Designing a nanobody against a Flammeovirga TOBE domain

An arginine on one of the target's strands put a positive charge in a site otherwise made largely of polar side chains and accessible backbone. The target was a TOBE domain-containing protein from Flammeovirga, and the binder was a nanobody. All structures and outcomes here were computed, and none was checked by experiment.

Target sequence: MNRFTGIITRIDGQQNIHQLSIQLNDVSFRALIIDHEINPINFSVGDKVGVIFKDSEVFMGKDHIEHISIQNQVSGVIKNIEIGDVLSRVFLETSIGMVSSLISSSSVKRLDFKKGEKACAFIKTNEIILEKI

Starting nanobody: QVQLQESGGGLVQAGGSLRLSCAASRSLSNDYLMNWYRQPPGMQRELVATIVQDGVTWYADSVKGRFTISRDRARNTVYLQMNSLKPEDTGVYYCNAKNTRETGSRGPNYWGQGTQVTVSS

Folding the sequences together gives this model.
Amino acid sequence: MNRFTGIITRIDGQQNIHQLSIQLNDVSFRALIIDHEINPINFSVGDKVGVIFKDSEVFMGKDHIEHISIQNQVSGVIKNIEIGDVLSRVFLETSIGMVSSLISSSSVKRLDFKKGEKACAFIKTNEIILEKI
Amino acid sequence: QVQLQESGGGLVQAGGSLRLSCAASRSLSNDYLMNWYRQPPGMQRELVATIVQDGVTWYADSVKGRFTISRDRARNTVYLQMNSLKPEDTGVYYCNAKNTRETGSRGPNYWGQGTQVTVSS
């Protein structure tokens, strides 16, 4: 489980669908919040929040991808890789902290991920959980 | 392109005050947030204060109650008033402007060159 602290900088949307912008150090994240209650969101611009997402929901690539719908893209350097038979865990050191990704071992091999190399982590906006602090 | 220039750093004794200024080369819209970061000796850069628009501010716990961020839109300048300074406040202070409509590590943002703050005990 990835967990970081950020600041809400923008809230877009209305009714039960909101997109929040969160500053994590020098990186801006987007989170999609869907709620079924009238005025259920208890977040405001300026709030300090926990930003949480599963390592199994982190995609990995070699670099930033401009023509893709995934908005959260965080670049860093591979710090470590824990190789398993089917799944491997990639640890990416970034300006927001250590990002963990759980991907297939065949993908690690195919992309030739190695300690010390640059890579990019990708997280969909709907896979972000926000926790008010 | 926006250029940011910090000023107001220097040497000060513990308990003293400094006011940092960050001048922008042009007016920035409300879509930008303005930040002060600091890099203590031998440590990573850390966010110190943020101003979103003219009235919404955030401070790191280590400086809350001692530092105040403010903005003068007529002068395209952001200030950091630093009171009750401590030796641990020593570092290079950077001004940063980040567009809130952009995401990720590669979203456009602007950095100043930094100004040194040294707090002696």

Numbering runs sequentially along each chain, with no antibody scheme. Every trial altered the nanobody and was compared with the best design so far.

The first trial, T103R, replaced a CDR3 threonine that lay against the target's Arg30 and Gln71 and hydrogen bonded to the Gln71 backbone. Predicted affinity decreased, and no reliable pose emerged. A long, positive side chain probably fitted badly beside Arg30.

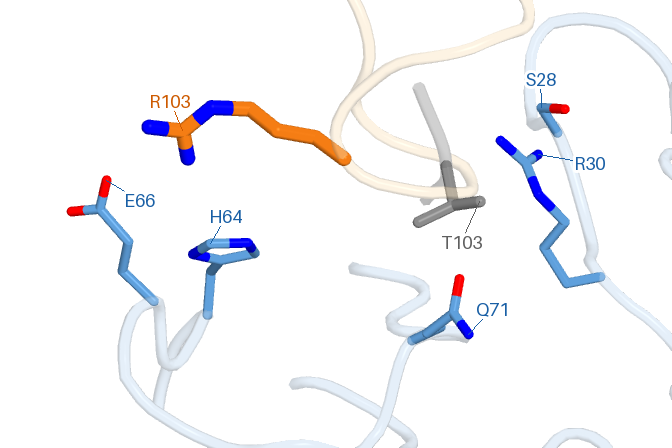
T103R on the earlier pose near target Arg30 and Gln71, with the old side chain gray, the new one orange and target residues blue. Dashes in these pictures mark polar contacts in a single prediction; the description keeps to bonds found in a majority of the models.

Trial 2 combined W58I, K98L and E102D. In CDR2, Trp58 rested on the target's Ile7. In CDR3, Lys98 bonded to the target's Asp26 backbone and touched Val27 and Ser28, while Glu102 grazed Ser28 and Arg30. The ranking hardly moved. Ile58 met Ile7 and Gly46, Leu98 met Gln23 and Asp26, and Asp102 stayed peripheral. Opposing effects may have cancelled.

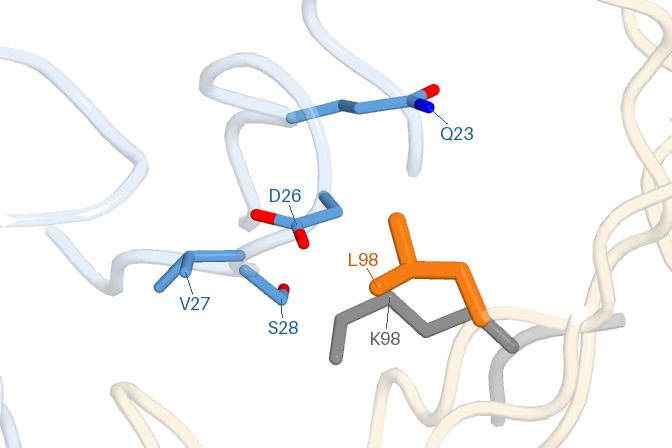
K98L with target Gln23, Asp26, Val27 and Ser28.

Trial 3 made D31M, R101L and R106T. Asp31 in CDR1 and Arg106 in CDR3 formed salt bridges with the target's Arg10 and Asp63, respectively. Arg101 sat near Arg10 and bonded through its backbone to Arg30. Predicted binding was about the same, but the pose changed. Leu101 now lay against the target's Leu87, Ser88 and Arg89, and Met31 and Thr106 had no lasting partners, so the tie said little about the original site.

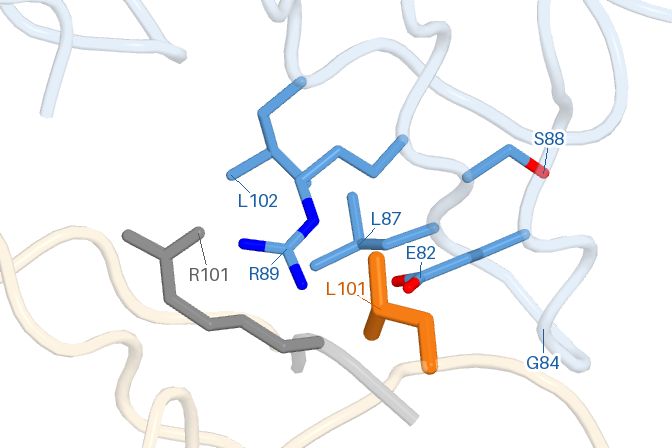
R101L near target Leu87, Ser88 and Arg89, with the old binder laid onto the new pose.

Next came T100V, at a CDR3 threonine that touched the target's Arg10 and made a backbone hydrogen bond to Arg30. The variant ranked lower and could not be placed with confidence. Valine is nearly the same shape as threonine, which suggests that the hydroxyl mattered.

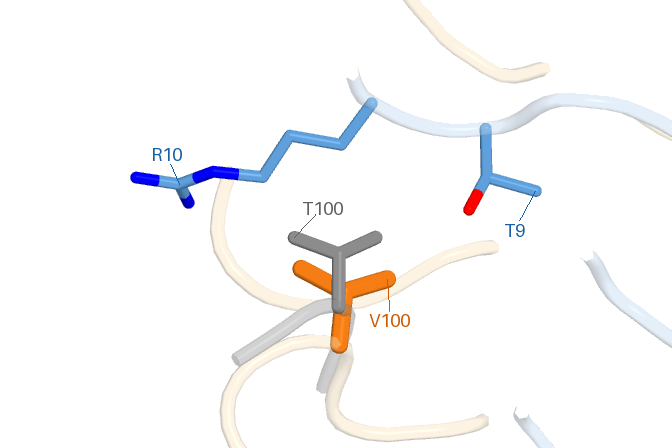
T100V with target Thr9 and Arg10.

Trial 5 introduced W58F, T100Y and R101F, changing the binder's contact with target Ile7 and both residues beside Arg10. This was a poorer predicted binder, with an uncertain pose. Adjacent rings may have crowded CDR3, though no single substitution could be blamed.

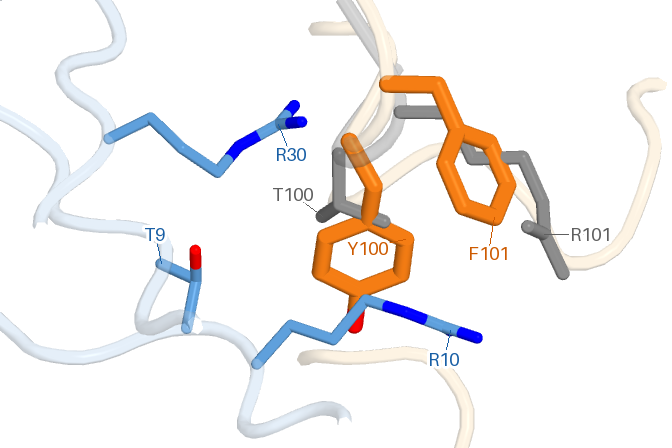
T100Y and R101F with target Thr9, Arg10 and Arg30.

Trial 6 took K98L alone, removing the lysine that bonded to the target's Asp26 backbone. Predicted affinity increased, and this became the best design so far. Leu98 settled against Gln23 and Asp26, while the binder's Tyr37, Thr100 and Asn109 gained hydrogen bonds to the target's Gln23, Ser21 and Asp26, respectively. A compact nonpolar side chain, cheaper to bury than lysine, may have let its neighbors seat better.

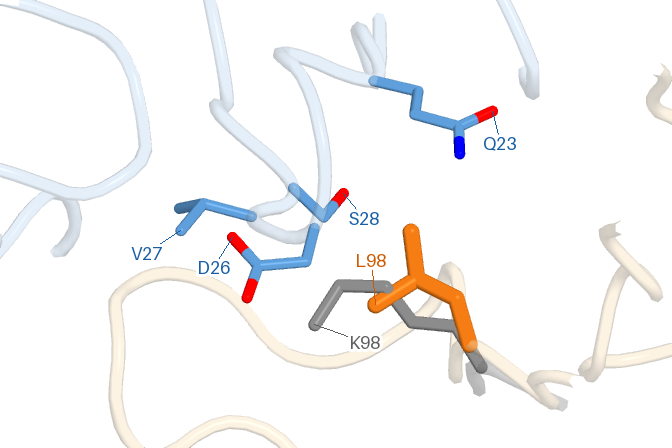
K98L beside target Gln23, Asp26, Val27 and Ser28.

Trial 7 brought together L33A, V56I and T103A. Leu33 in CDR1 touched the target's Thr9 and Gln23, Val56 in CDR2 touched Val45, and Thr103 contacted Arg30 and the Gln71 backbone. The design ranked far higher, and all three were carried forward. Ala33 made only faint contact, Ile56 kept Val45, and Ala103 nestled against Arg30 and Gln71. The binder's Thr100 reached target Thr9, while Arg101 lost its bond to Arg30. Smaller side chains may have allowed a closer fit, but this trial could not apportion the credit.

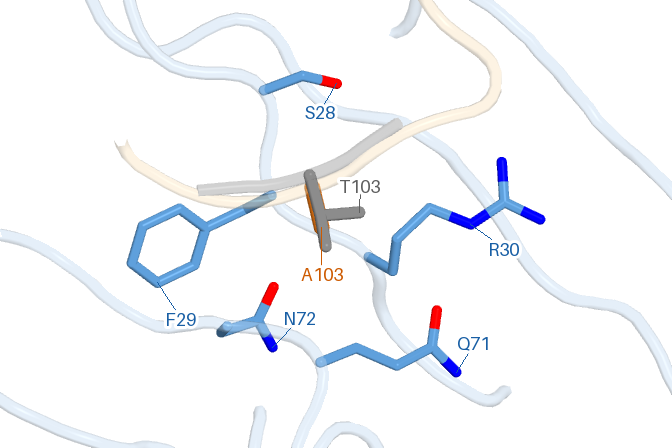
T103A with target Phe29, Arg30 and Gln71.

In trial 8, N35Y, R101Y and A103T replaced the binder's Asn35, which hydrogen bonded to target Gln23, Arg101, which leaned on Arg10, and Ala103, which touched Arg30 and Gln71. Predicted affinity decreased sharply, leaving no trustworthy pose. Added bulk or the loss of the asparagine's bond could have been responsible.

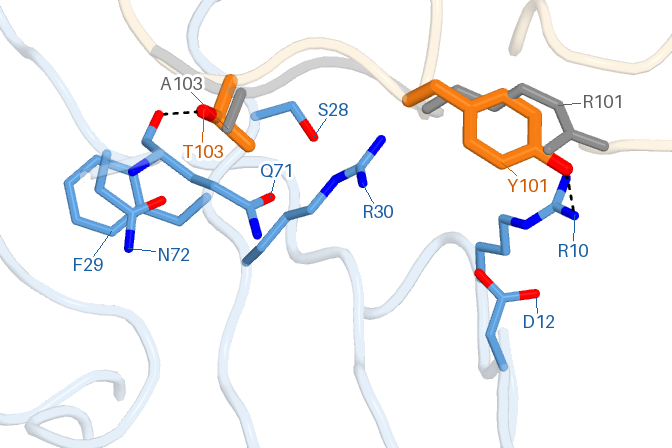
A103T and R101Y with target Arg10, Arg30 and Gln71.

Trial 9 made only R101L, removing a positive charge beside the target's Arg10. Predicted binding was essentially unchanged. Leu101 still touched Arg10, so the like charges had apparently cost little, or leucine gave up as much as it gained.

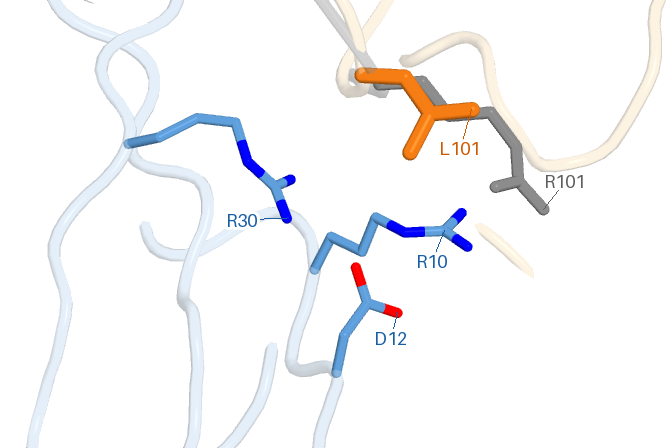
R101L with target Arg10, Asp12 and Arg30.

Trial 10 altered CDR3 with A103V, G104I and N109Y. Ala103 touched the target's Arg30 and Gln71, Gly104 paired backbone to backbone with Ser28, and Asn109 bonded to the Asp26 backbone. The variant was a much poorer predicted binder. Val103 kept only Gln71, Ile104 met Glu66 and Gln73, and Tyr109 found no stable partner. The binder's Ser105 also lost its hold on target Gln73, Val74 and Ser75. The larger side chains probably pushed the loop off these strands.

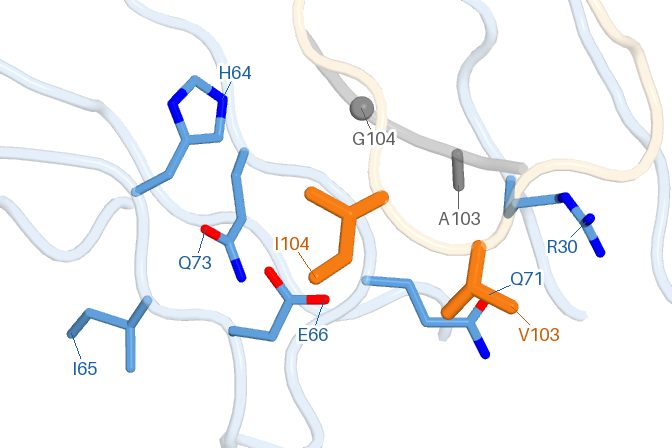
G104I and A103V near target Glu66, Gln71 and Gln73, with the old binder laid onto the new pose.

S105P followed, at the serine that bonded to the backbone of target Gln73 and Ser75 and touched Val74. It ranked about level. Pro105 lay against His64 and Gln73, and the binder's Ala103 reached target Phe29, but Gly104 lost its pairing with Ser28. New packing may have offset the lost hydrogen bonds.

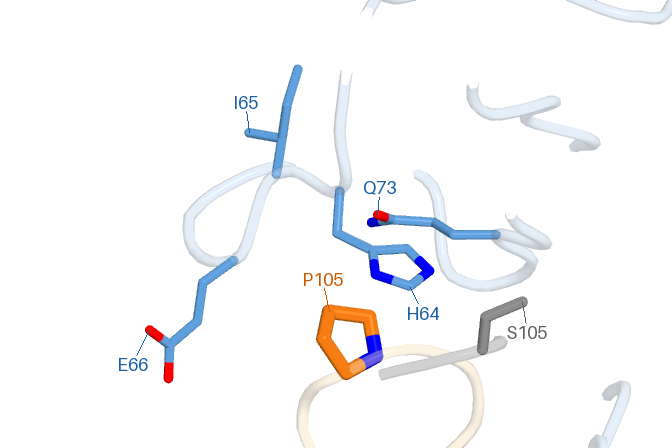
S105P near target His64 and Gln73, with the old binder laid onto the new pose.

Trial 12, D31V, replaced the aspartate paired with the target's Arg10. It was predicted to impair binding severely, and the pose became uncertain. Valine cannot form a salt bridge, which likely anchored this pose. The earlier methionine variant had held its rank only in a different pose.

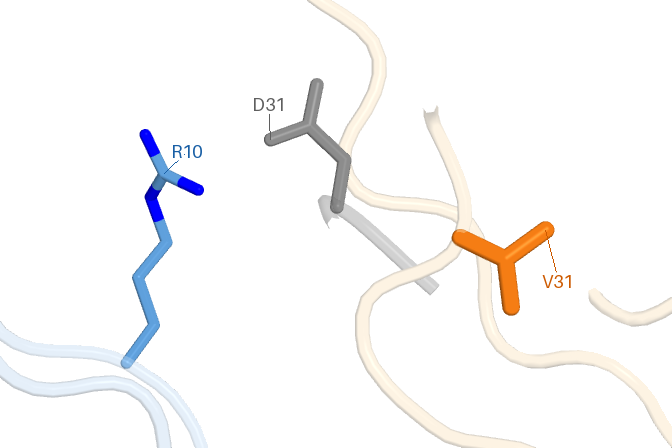
D31V on the earlier pose beside target Arg10.

Trial 13 made N99P, at a CDR3 asparagine that only brushed the target's Ser28. Predicted affinity decreased steeply, with no dependable pose. So light a contact did not explain this. Proline restricts the backbone and lacks an amide hydrogen, so it may have distorted the loop.

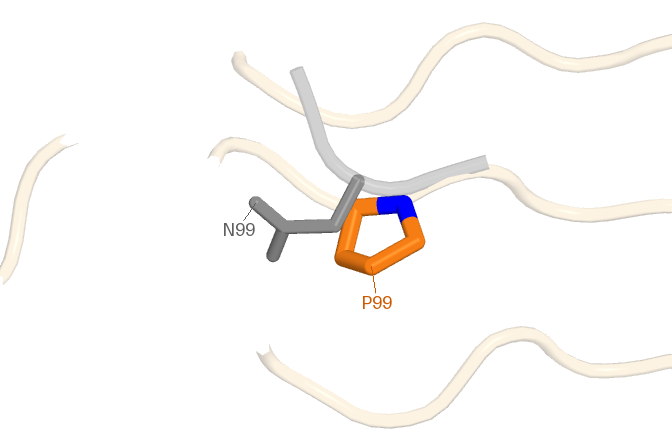
N99P on the earlier pose, with no target residue close enough to draw.

Trial 14, E102I, changed a glutamate that also just skimmed the target's Ser28. It was predicted to improve binding and was kept. Ile102 itself remained peripheral, but the binder's Leu98 reached target Val27, Asn99 made a backbone hydrogen bond to Ser28, and Ala103 touched Phe29, although Tyr37 left Asp26. The effect seemed indirect, perhaps because the branched side chain favored a better-fitting loop shape.

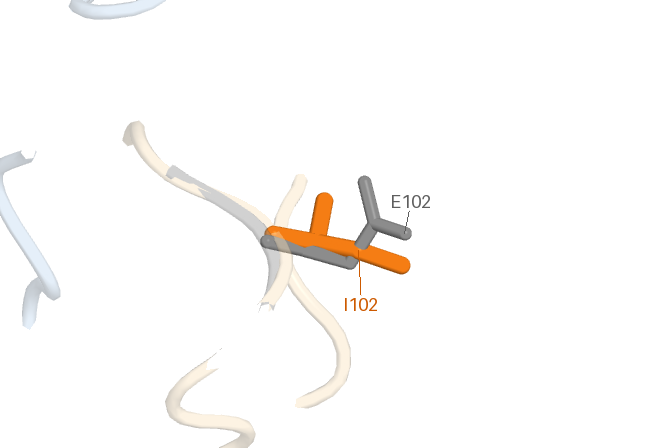
E102I, with no target residue close enough to draw.

Trial 15 combined I56H, L98Q and R106I. Ile56 rested on the target's Val45, Leu98 on Gln23, Asp26 and Val27, and Arg106 paired with Asp63 and touched His64. The variant ranked far lower and had no convincing pose. Making nonpolar contacts polar and removing a salt bridge could each have contributed.

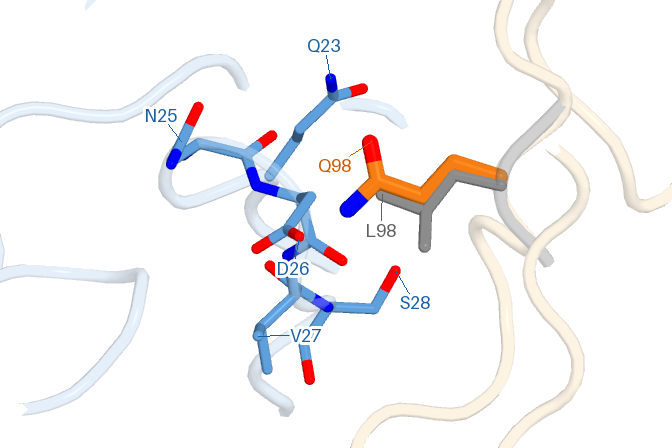
L98Q on the earlier pose with target Gln23, Asp26 and Val27.

Trial 16 made A103T alone, where alanine touched the target's Phe29, Arg30 and Gln71. The substitution was expected to hurt greatly. Thr103 regained its bond to the Gln71 backbone, and the binder's Arg101 its bond to Arg30, but Leu98 lost target Val27 and Asn99 lost its bond to Ser28. A snug fit apparently outweighed the extra hydrogen bonding, suggesting that alanine had contributed to the gain in trial 7.

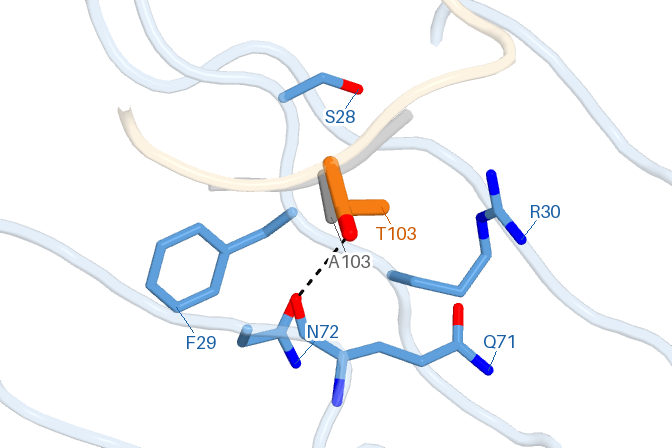
A103T with target Ser28, Phe29, Arg30 and Gln71.

Trial 17, Q53R, replaced a CDR2 glutamine in glancing contact with the target's Thr9 and Val45. Predicted affinity decreased. Arg53 came close to target Arg10, and although the binder's Arg101 and Arg106 gained hydrogen bonds, Asn99 lost its bond to Ser28 and Ala103 left Phe29. Charge repulsion may have shifted the fit.

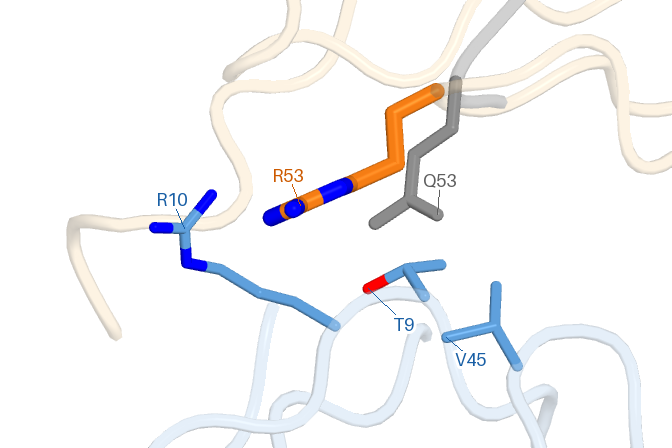
Q53R with target Thr9, Arg10 and Val45.

The best design overall came from trial 14 and carried L33A, V56I, K98L, E102I and T103A. It ranked far higher than the start, with a confidently predicted interface.

Final nanobody: QVQLQESGGGLVQAGGSLRLSCAASRSLSNDYAMNWYRQPPGMQRELVATIVQDGITWYADSVKGRFTISRDRARNTVYLQMNSLKPEDTGVYYCNALNTRIAGSRGPNYWGQGTQVTVSS

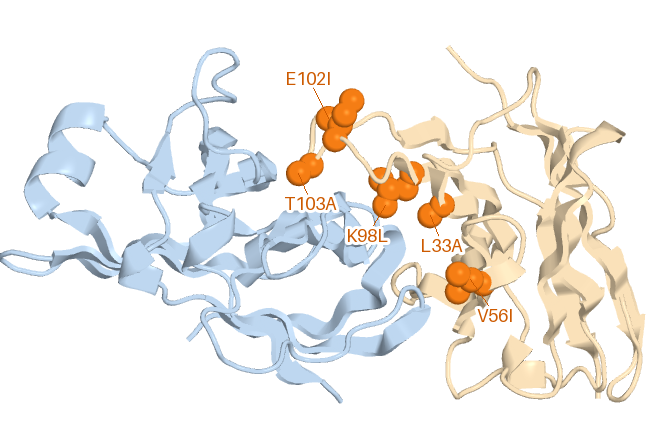
The final complex, with the target pale blue, the binder pale orange and the side chains that differ from the start as orange spheres.

For this target, the predictions favored a CDR3 lying close along the strands, with backbone bonds from binder Asn99 and Gly104 to target Ser28. They favored aspartate at binder position 31 opposite Arg10, threonine at 100, leucine at 98 against Gln23, Asp26 and Val27, a small alanine at 103 beside Phe29 and Arg30, and isoleucine at the peripheral 102. The binder's Asn35 and Tyr37 bonded to target Gln23, Ile56 and Trp58 covered Val45 and Ile7, and Arg106 paired with Asp63, though none was tested alone. Leucine at 101 and proline at 105 were tolerated. The predictions argued against losing the Arg10 salt bridge, adding positive charge near Arg10 or Arg30, placing proline at 99, or adding bulk at 103 and possibly 104.